The binder covered a patch of the large ribosomal subunit protein eL30 from Methanosarcinales where a strand, several helices and their neighboring loops meet, presenting both nonpolar side chains and polar groups.

Target sequence: MDIDLNKVLRNVVKTGTVFIGSKQTIKAVDNQKAKVVILSSNCPKDIEDRIAGKVPLINYPGIGIELGTTCDKPFSIAAMAVIEPGESDIMAVKAQ

Starting minibinder: MLEELKELEKEARKLSEEEQKKLVKELIKEFLGEENAEEYAEKIEKQFDPGEVYQVIAMYGSGDEEYRKKARKALEAIIEVIEEQEKLQ

The predicted pose of the binder on its target:
């Protein structure tokens, strides 16, 4: 399946419900609200370790500022949680 | 522009967590006023890793007026996201 991750991310931010921020993401995972988590390539290991094994992870190939730009945010994103996929194909993206 | 932002994020991640917290509070004081600084610094600390605000810290600390404007825009956007997410909880 050929999925343009940048398009999918823009769509889930536009039509779905996402939580942005590493600590907000961890809270969403701990509260069992997160359906999938997206991590930047430079997400700190301790943040990844708090999330891994609890929810499907999508590894974004760019660093945090690139993930921010894709989501139309002028700041770095290390982690974000999808609460509702909306009209996006985010749940079809291969996760770990 | 993106390459410059990548370098600024890399450099900002070299700061200790305590240095990052101090700079975030100073940035909020400057852009949003003393009376808002503690509240918003606490909200940022609870929802974001200091590393996610590294770009803002580095842009502010560069001394360049264009980067200071970008730092303000980024801080305002972070606050908007925080307020949006609080409405959903």
């Amino acid at each position: 399946m050929d999925i343009d991750l940048n398009k999918v991310l823009r769509n889930v931010v536009k039509t779905g419900t996402v939580f942005i921020g590493s600590k907000q993401t961890i809270k969403a995972v701990d509260n069992q609200k997160a359906k999938v988590v997206i991590l930047s390539s430079n997400c700190p290991k301790d943040i990844e370790d708090r999330i891994a094994g609890k929810v499907p992870l999508i590894n974004y190939p760019g660093i945090g500022i690139e993930l921010g730009t894709t989501c139309d945010k002028p700041f770095s994103i290390a982690a974000m949680a999808v609460i509702e996929p909306g009209e996006s194909d985010i749940m079809a993206v291969k996760a770990q | 522009m993106l390459e410059e932002l990548k370098e600024l994020e890399k450099e900002a991640r070299k700061l200790s967590e305590e240095e990052q917290k101090k700079l975030v509070k100073e940035l909020i004081k400057e852009f949003l006023g003393e009376e808002n600084a503690e509240e918003y610094a606490e909200k940022i600390e609870k929802q974001f890793d200091p590393g996610e605000v590294y770009q803002v810290i580095a842009m502010y600390g560069s001394g360049d007026e264009e980067y200071r404007k970008k730092a303000r825009k980024a801080l305002e956007a972070i606050i908007e996201v925080i307020e949006e997410q609080e409405k959903l909880q």

All structures and binding effects described here came from computation, not measurement.

As a variant of the starting design, Glu52Gln/Ala74Leu/Ile78Tyr was predicted to be a weaker binder. Binder Glu52 had hydrogen-bonded to the target's Ser22 side chain and the backbone of Ser22, Ala78 and Ala79, whereas glutamine only grazed the site. The new leucine and tyrosine both lay against target Phe75, so the lost bonds seemed the likeliest cause. The starting design remained the current lead.

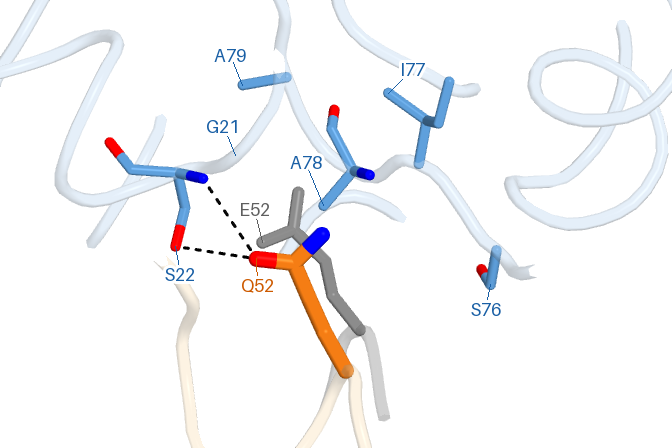
Glu52Gln beside target Ser22, Ala78 and Ala79, with the old side chain gray, the new one orange and target residues blue. Dashes in these pictures mark polar contacts in a single prediction; the text goes by what most predictions agree on, which may be fewer bonds.

The Glu45Gln/Gln47Arg/Leu88Ala candidate was expected to be about as able to bind as the current lead, and was not kept. Binder positions 45 and 47, in helix 3, bonded to the target's Lys23–Gln24 stretch through their backbone, which may explain the tolerance. Arginine added hydrogen bonds, and alanine still reached target Phe19.

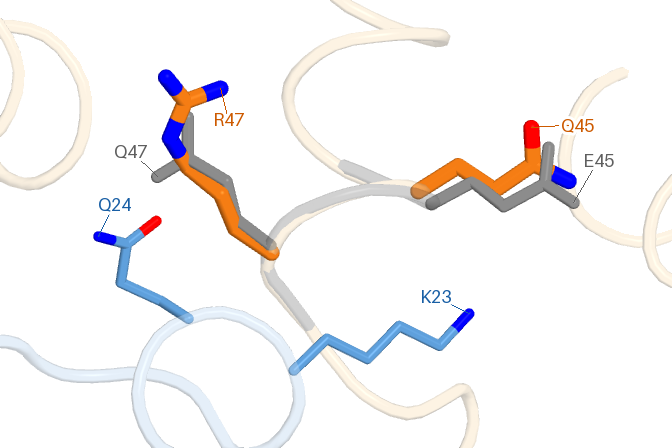
Gln47Arg and Glu45Gln beside target Lys23 and Gln24.

With Ala77Met, computed binding came out about equal to the current lead, so alanine stayed. Both side chains rested on target Pro74 and Phe75, suggesting that extra bulk here in helix 5 offered little.

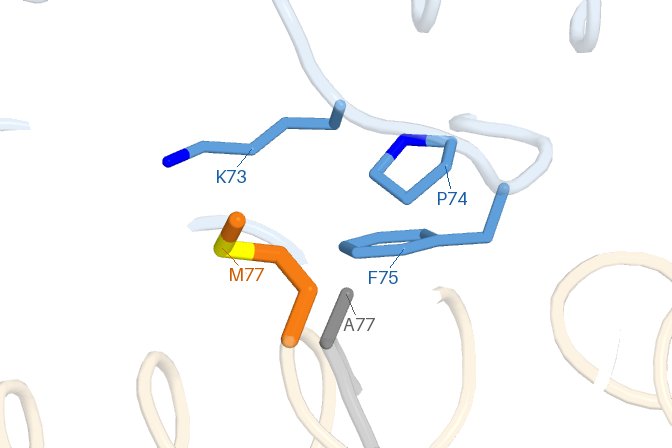
Ala77Met with target Lys73, Pro74 and Phe75.

Gly51Glu made predicted binding stronger, and this candidate became the current lead. The helix 4 glycine had lacked any lasting target contact, while glutamate hydrogen-bonded to target Asn42 and lay against Pro44. These gains apparently outweighed two losses in helix 1: binder Glu9's bond to target Asn42 and binder Lys6's contact with target Ile63.

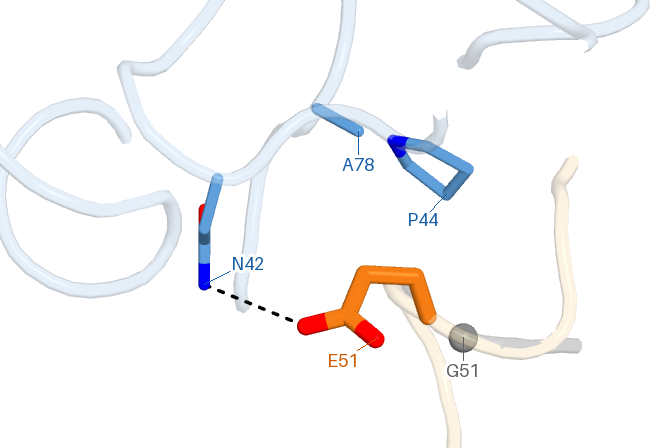
Gly51Glu with target Asn42, Pro44 and Ala78.

For Gln47His/Asp49Gly/Asp64Asn, modelled affinity roughly matched the current lead, which was retained. Histidine preserved the backbone bonds to target Lys23 and Gln24. Binder loop position 49 traded packing against target Ile47 for a backbone bond to Ser22, and binder position 64 made no stable contact in either form.

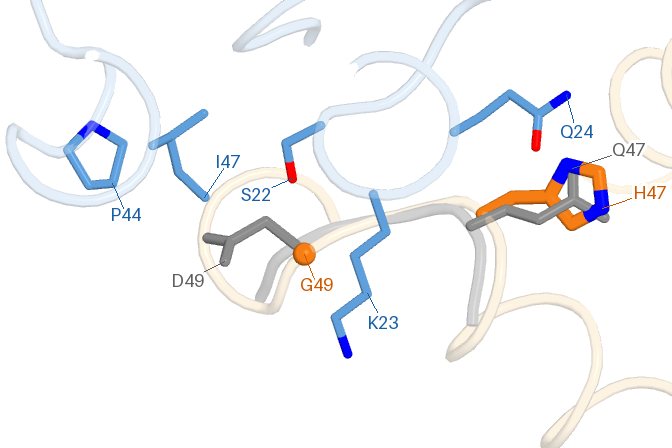
Gln47His and Asp49Gly near target Ser22, Lys23, Gln24 and Ile47.

As a variant of the current lead, Glu51Met was a weaker binder in the prediction and was dropped. Methionine touched target Asn42, Pro44 and Ala78 but gave up the hydrogen bond to Asn42. Broader nonpolar contact seemed a poor substitute for the carboxylate.

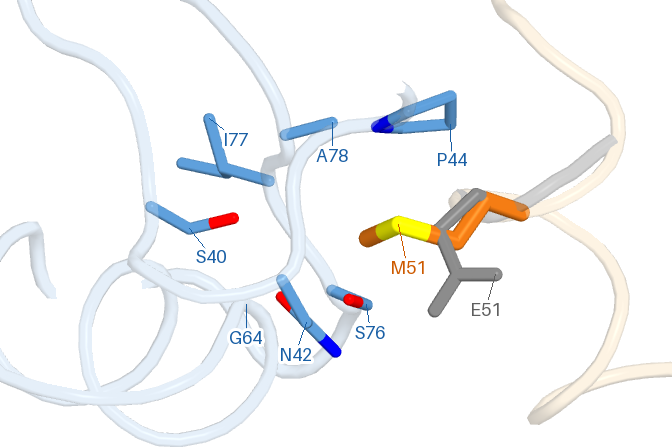
Glu51Met among target residues including Asn42, Pro44 and Ala78.

Glu17Gln/Glu45Gln/Glu51Lys was predicted to leave the design far less able to bind, and was discarded. Binder position 17 lost its salt bridge to target Lys23, although binder position 45 kept its backbone bond there. The new lysine retained contact with target Pro44 but did not bond to Asn42. Removing acids and adding a base may have suited this lysine-bearing surface poorly, though the individual effects were not separated.

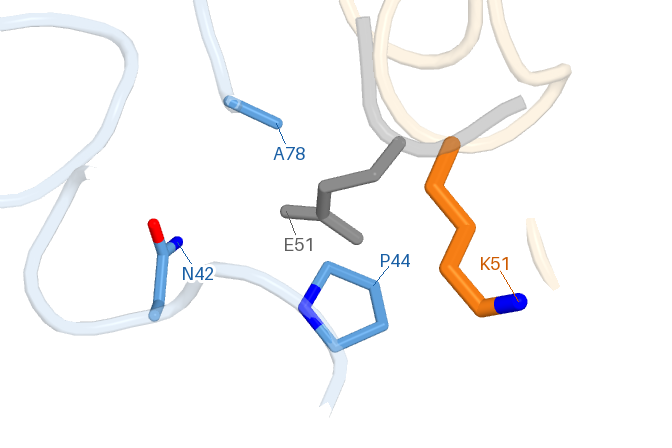
Glu51Lys with target Asn42, Pro44 and Ala78.

Glu52Gln alone made computed binding much weaker, so glutamate stayed. Its hydrogen bonds to target Ser22, Ala78 and Ala79 gave way to a bond with the Ser76 backbone. A carboxylate accepts hydrogen bonds at both oxygens, whereas glutamine's amide is neutral and replaces one acceptor with a donor. Since the side chains are similar in size, the site probably depended on that chemistry.

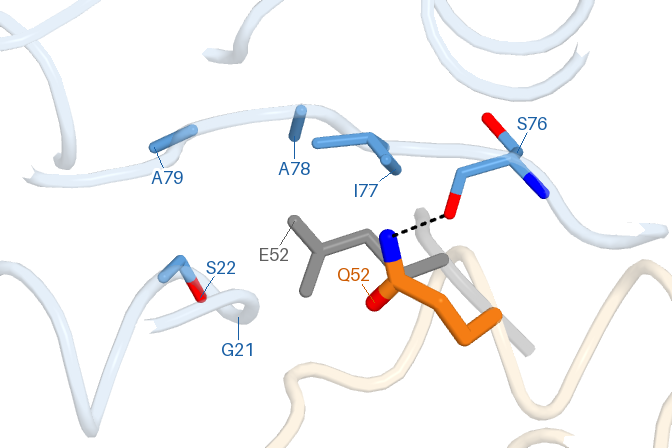
Glu52Gln with target Gly21, Ser22 and Ser76 through Ala79.

With Arg13Tyr/Ile78Val/Leu88Met, predicted binding came out far weaker than for the current lead, which stood. Tyrosine reached target Pro44, where arginine had only brushed Asn42, and binder Glu51 lost its own contact with that proline. Valine and methionine maintained contact with target Phe75 and Phe19, respectively. Competition for the proline was possible, but the contacts did not clearly explain so large a drop.

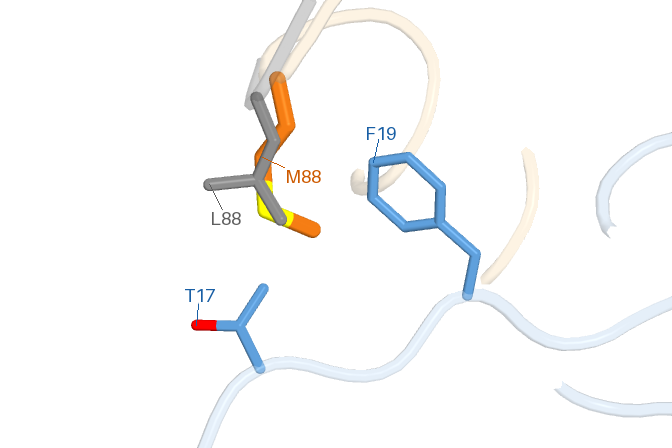
Leu88Met beside target Thr17 and Phe19.

With Lys46Glu on the binder, expected affinity was about level with the current lead, and the replacement was not adopted. Either residue bonded to target Lys27 through its own backbone, presumably why reversing the charge mattered little.

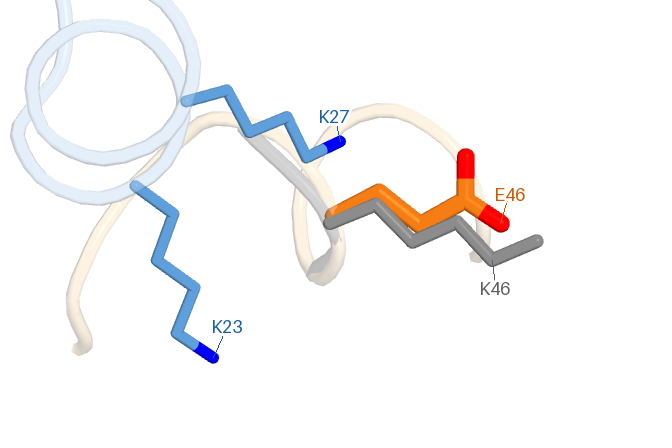
Lys46Glu beside target Lys23 and Lys27.

The Val81Met/Leu88Trp/Gln89Ser candidate was modelled as a much weaker binder and was set aside. Binder position 81 exchanged contact with target Phe75 for Ile20, and tryptophan reached target Thr17 as well as Phe19. Serine lacked even the terminal glutamine's faint contacts. The larger residues may have disturbed how helix 5 sat, but neither was tested alone.

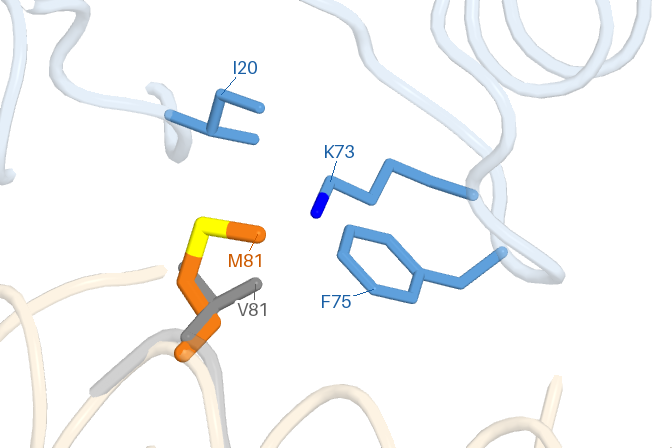
Val81Met with target Ile20, Lys73 and Phe75.

Glu51Gln/Glu52Asp/Lys73Leu was expected to leave the design much less able to bind, and went no further. Aspartate still bonded to target Ser22 but, probably because it is shorter, missed the Ala78 and Ala79 backbone. Binder position 51 also lost its bond to target Asn42, while leucine, like the lysine it replaced, scarcely met target Pro74.

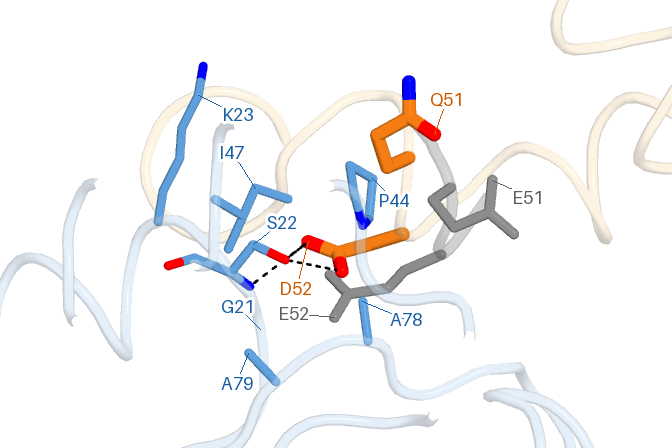
Glu52Asp and Glu51Gln near target Ser22, Pro44, Ala78 and Ala79.

With Phe48Met/Gln55Ala/Gln85Lys, computed binding came out far weaker, leaving the current lead in place. No reliable bound arrangement emerged, so the new contacts were unknown. Previously, binder Phe48 had nestled against target Ile20, Gly21 and Phe75, and binder Gln55 against target Ile65. Binder Gln85 had touched target Phe19 and Ile20 and bonded to the latter's backbone. Disrupting any of these could have contributed.

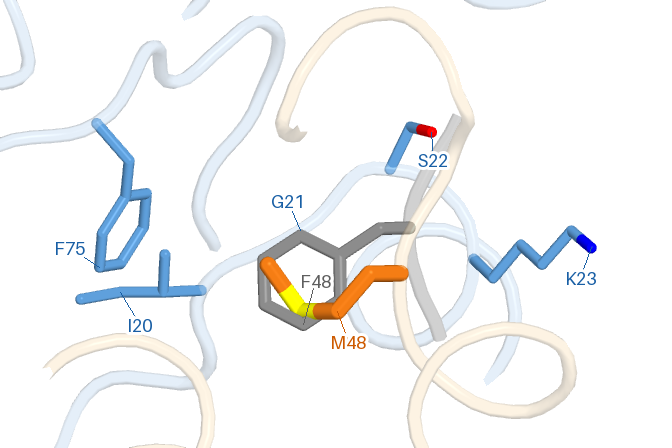
Phe48Met near target Ile20, Gly21 and Phe75.

Gln47His/Gln55Leu/Ala77Ser made predicted binding stronger, and all three replacements joined Glu51 in the current lead. Each position kept its target partners: Lys23 and Gln24 for histidine, Ile65 for leucine, and Pro74 and Phe75 for serine. Binder Leu2 and Leu5 also closed on target Ile65, although the salt bridge to target Lys23 and the bond to Lys27 disappeared. A better hydrophobic cluster around that isoleucine was a plausible explanation, but no candidate isolated Gln55Leu.

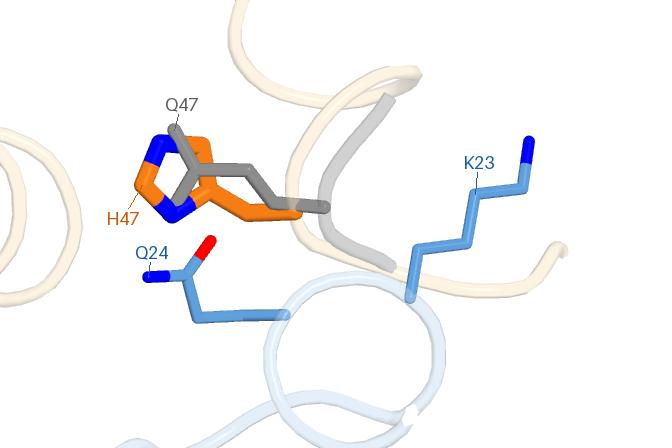
Gln47His beside target Lys23 and Gln24.

For Phe48Leu/Gln85Pro/Gln89Met, modelled affinity fell sharply relative to the current lead, which was kept. The binder could not be placed on the target with confidence. The replacements removed the aromatic ring beside target Phe75 and the glutamines that bonded to target Ile20 and Gln24, and proline may also have distorted helix 5.

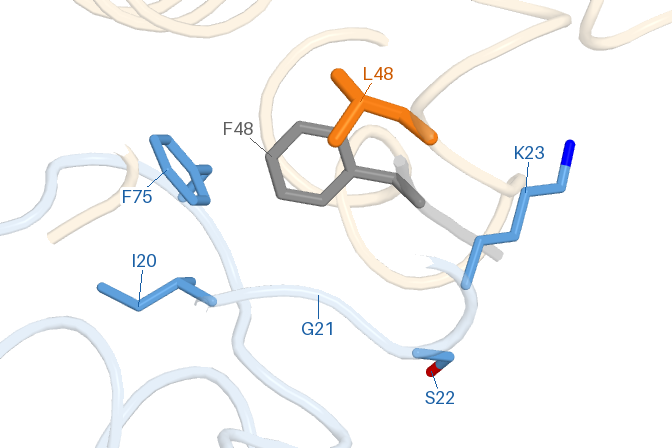
Phe48Leu near target Ile20, Gly21 and Phe75.

As a variant of the current lead, Arg13Met/Glu51Ser/Lys73Phe was predicted to be a weaker binder and was not carried forward. Methionine lost arginine's slight contact with target Asn42, while phenylalanine settled on target Pro74. Serine touched target Pro44 just as glutamate had. Because binder Glu51 no longer bonded to target Asn42 in this lead, the contacts left the decline largely unexplained.

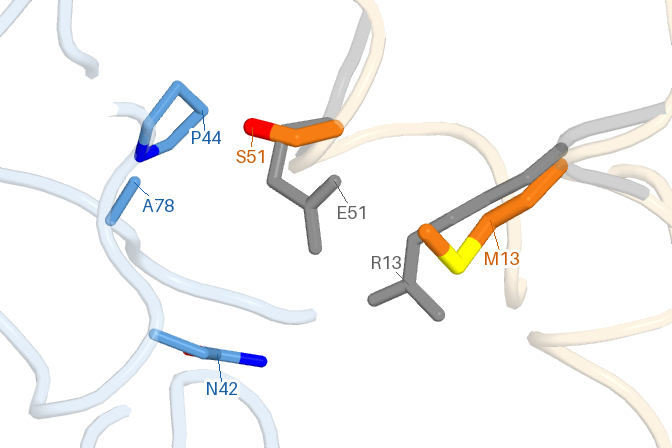
Glu51Ser and Arg13Met near target Asn42, Pro44 and Ala78.

The best design overall carried Gln47His/Gly51Glu/Gln55Leu/Ala77Ser. Its interface was modelled with confidence, and its predicted binding was far better than that of the starting design.

Final sequence: MLEELKELEKEARKLSEEEQKKLVKELIKEFLGEENAEEYAEKIEKHFDPEEVYLVIAMYGSGDEEYRKKARKALESIIEVIEEQEKLQ

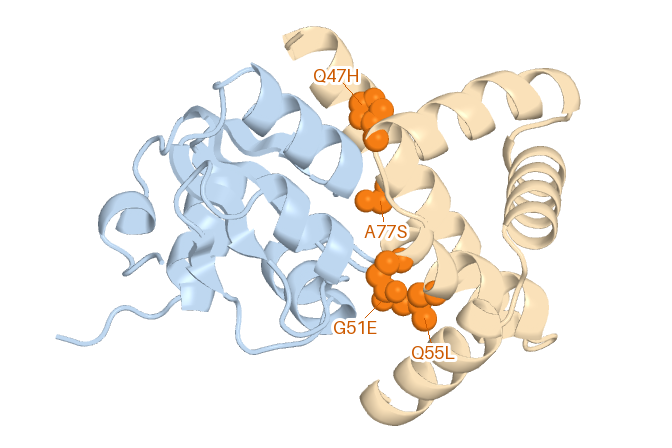
The whole final complex, with the target pale blue, the binder pale orange and side chains that differ from the start as orange spheres.

Taken together, the predictions most clearly favored glutamate at binder position 52, with the reach and charge to link target Ser22 to the Ala78–Ala79 backbone. They also preferred glutamate at binder position 51, beside target Asn42 and Pro44. Evidence from combined replacements supported keeping the binder's aromatic Phe48, hydrogen-bonding Gln85 and compact Val81 around target Ile20 and Phe75, and placing nonpolar leucine at binder position 55 against target Ile65.

Binder positions 45 to 47, which bonded mainly through their backbone, accepted different side chains, as did position 77. The predictions disfavored neutralizing binder Glu51 or Glu52, along with combinations that shortened Glu52, enlarged positions 81 and 88, or replaced Phe48 and Gln85 together.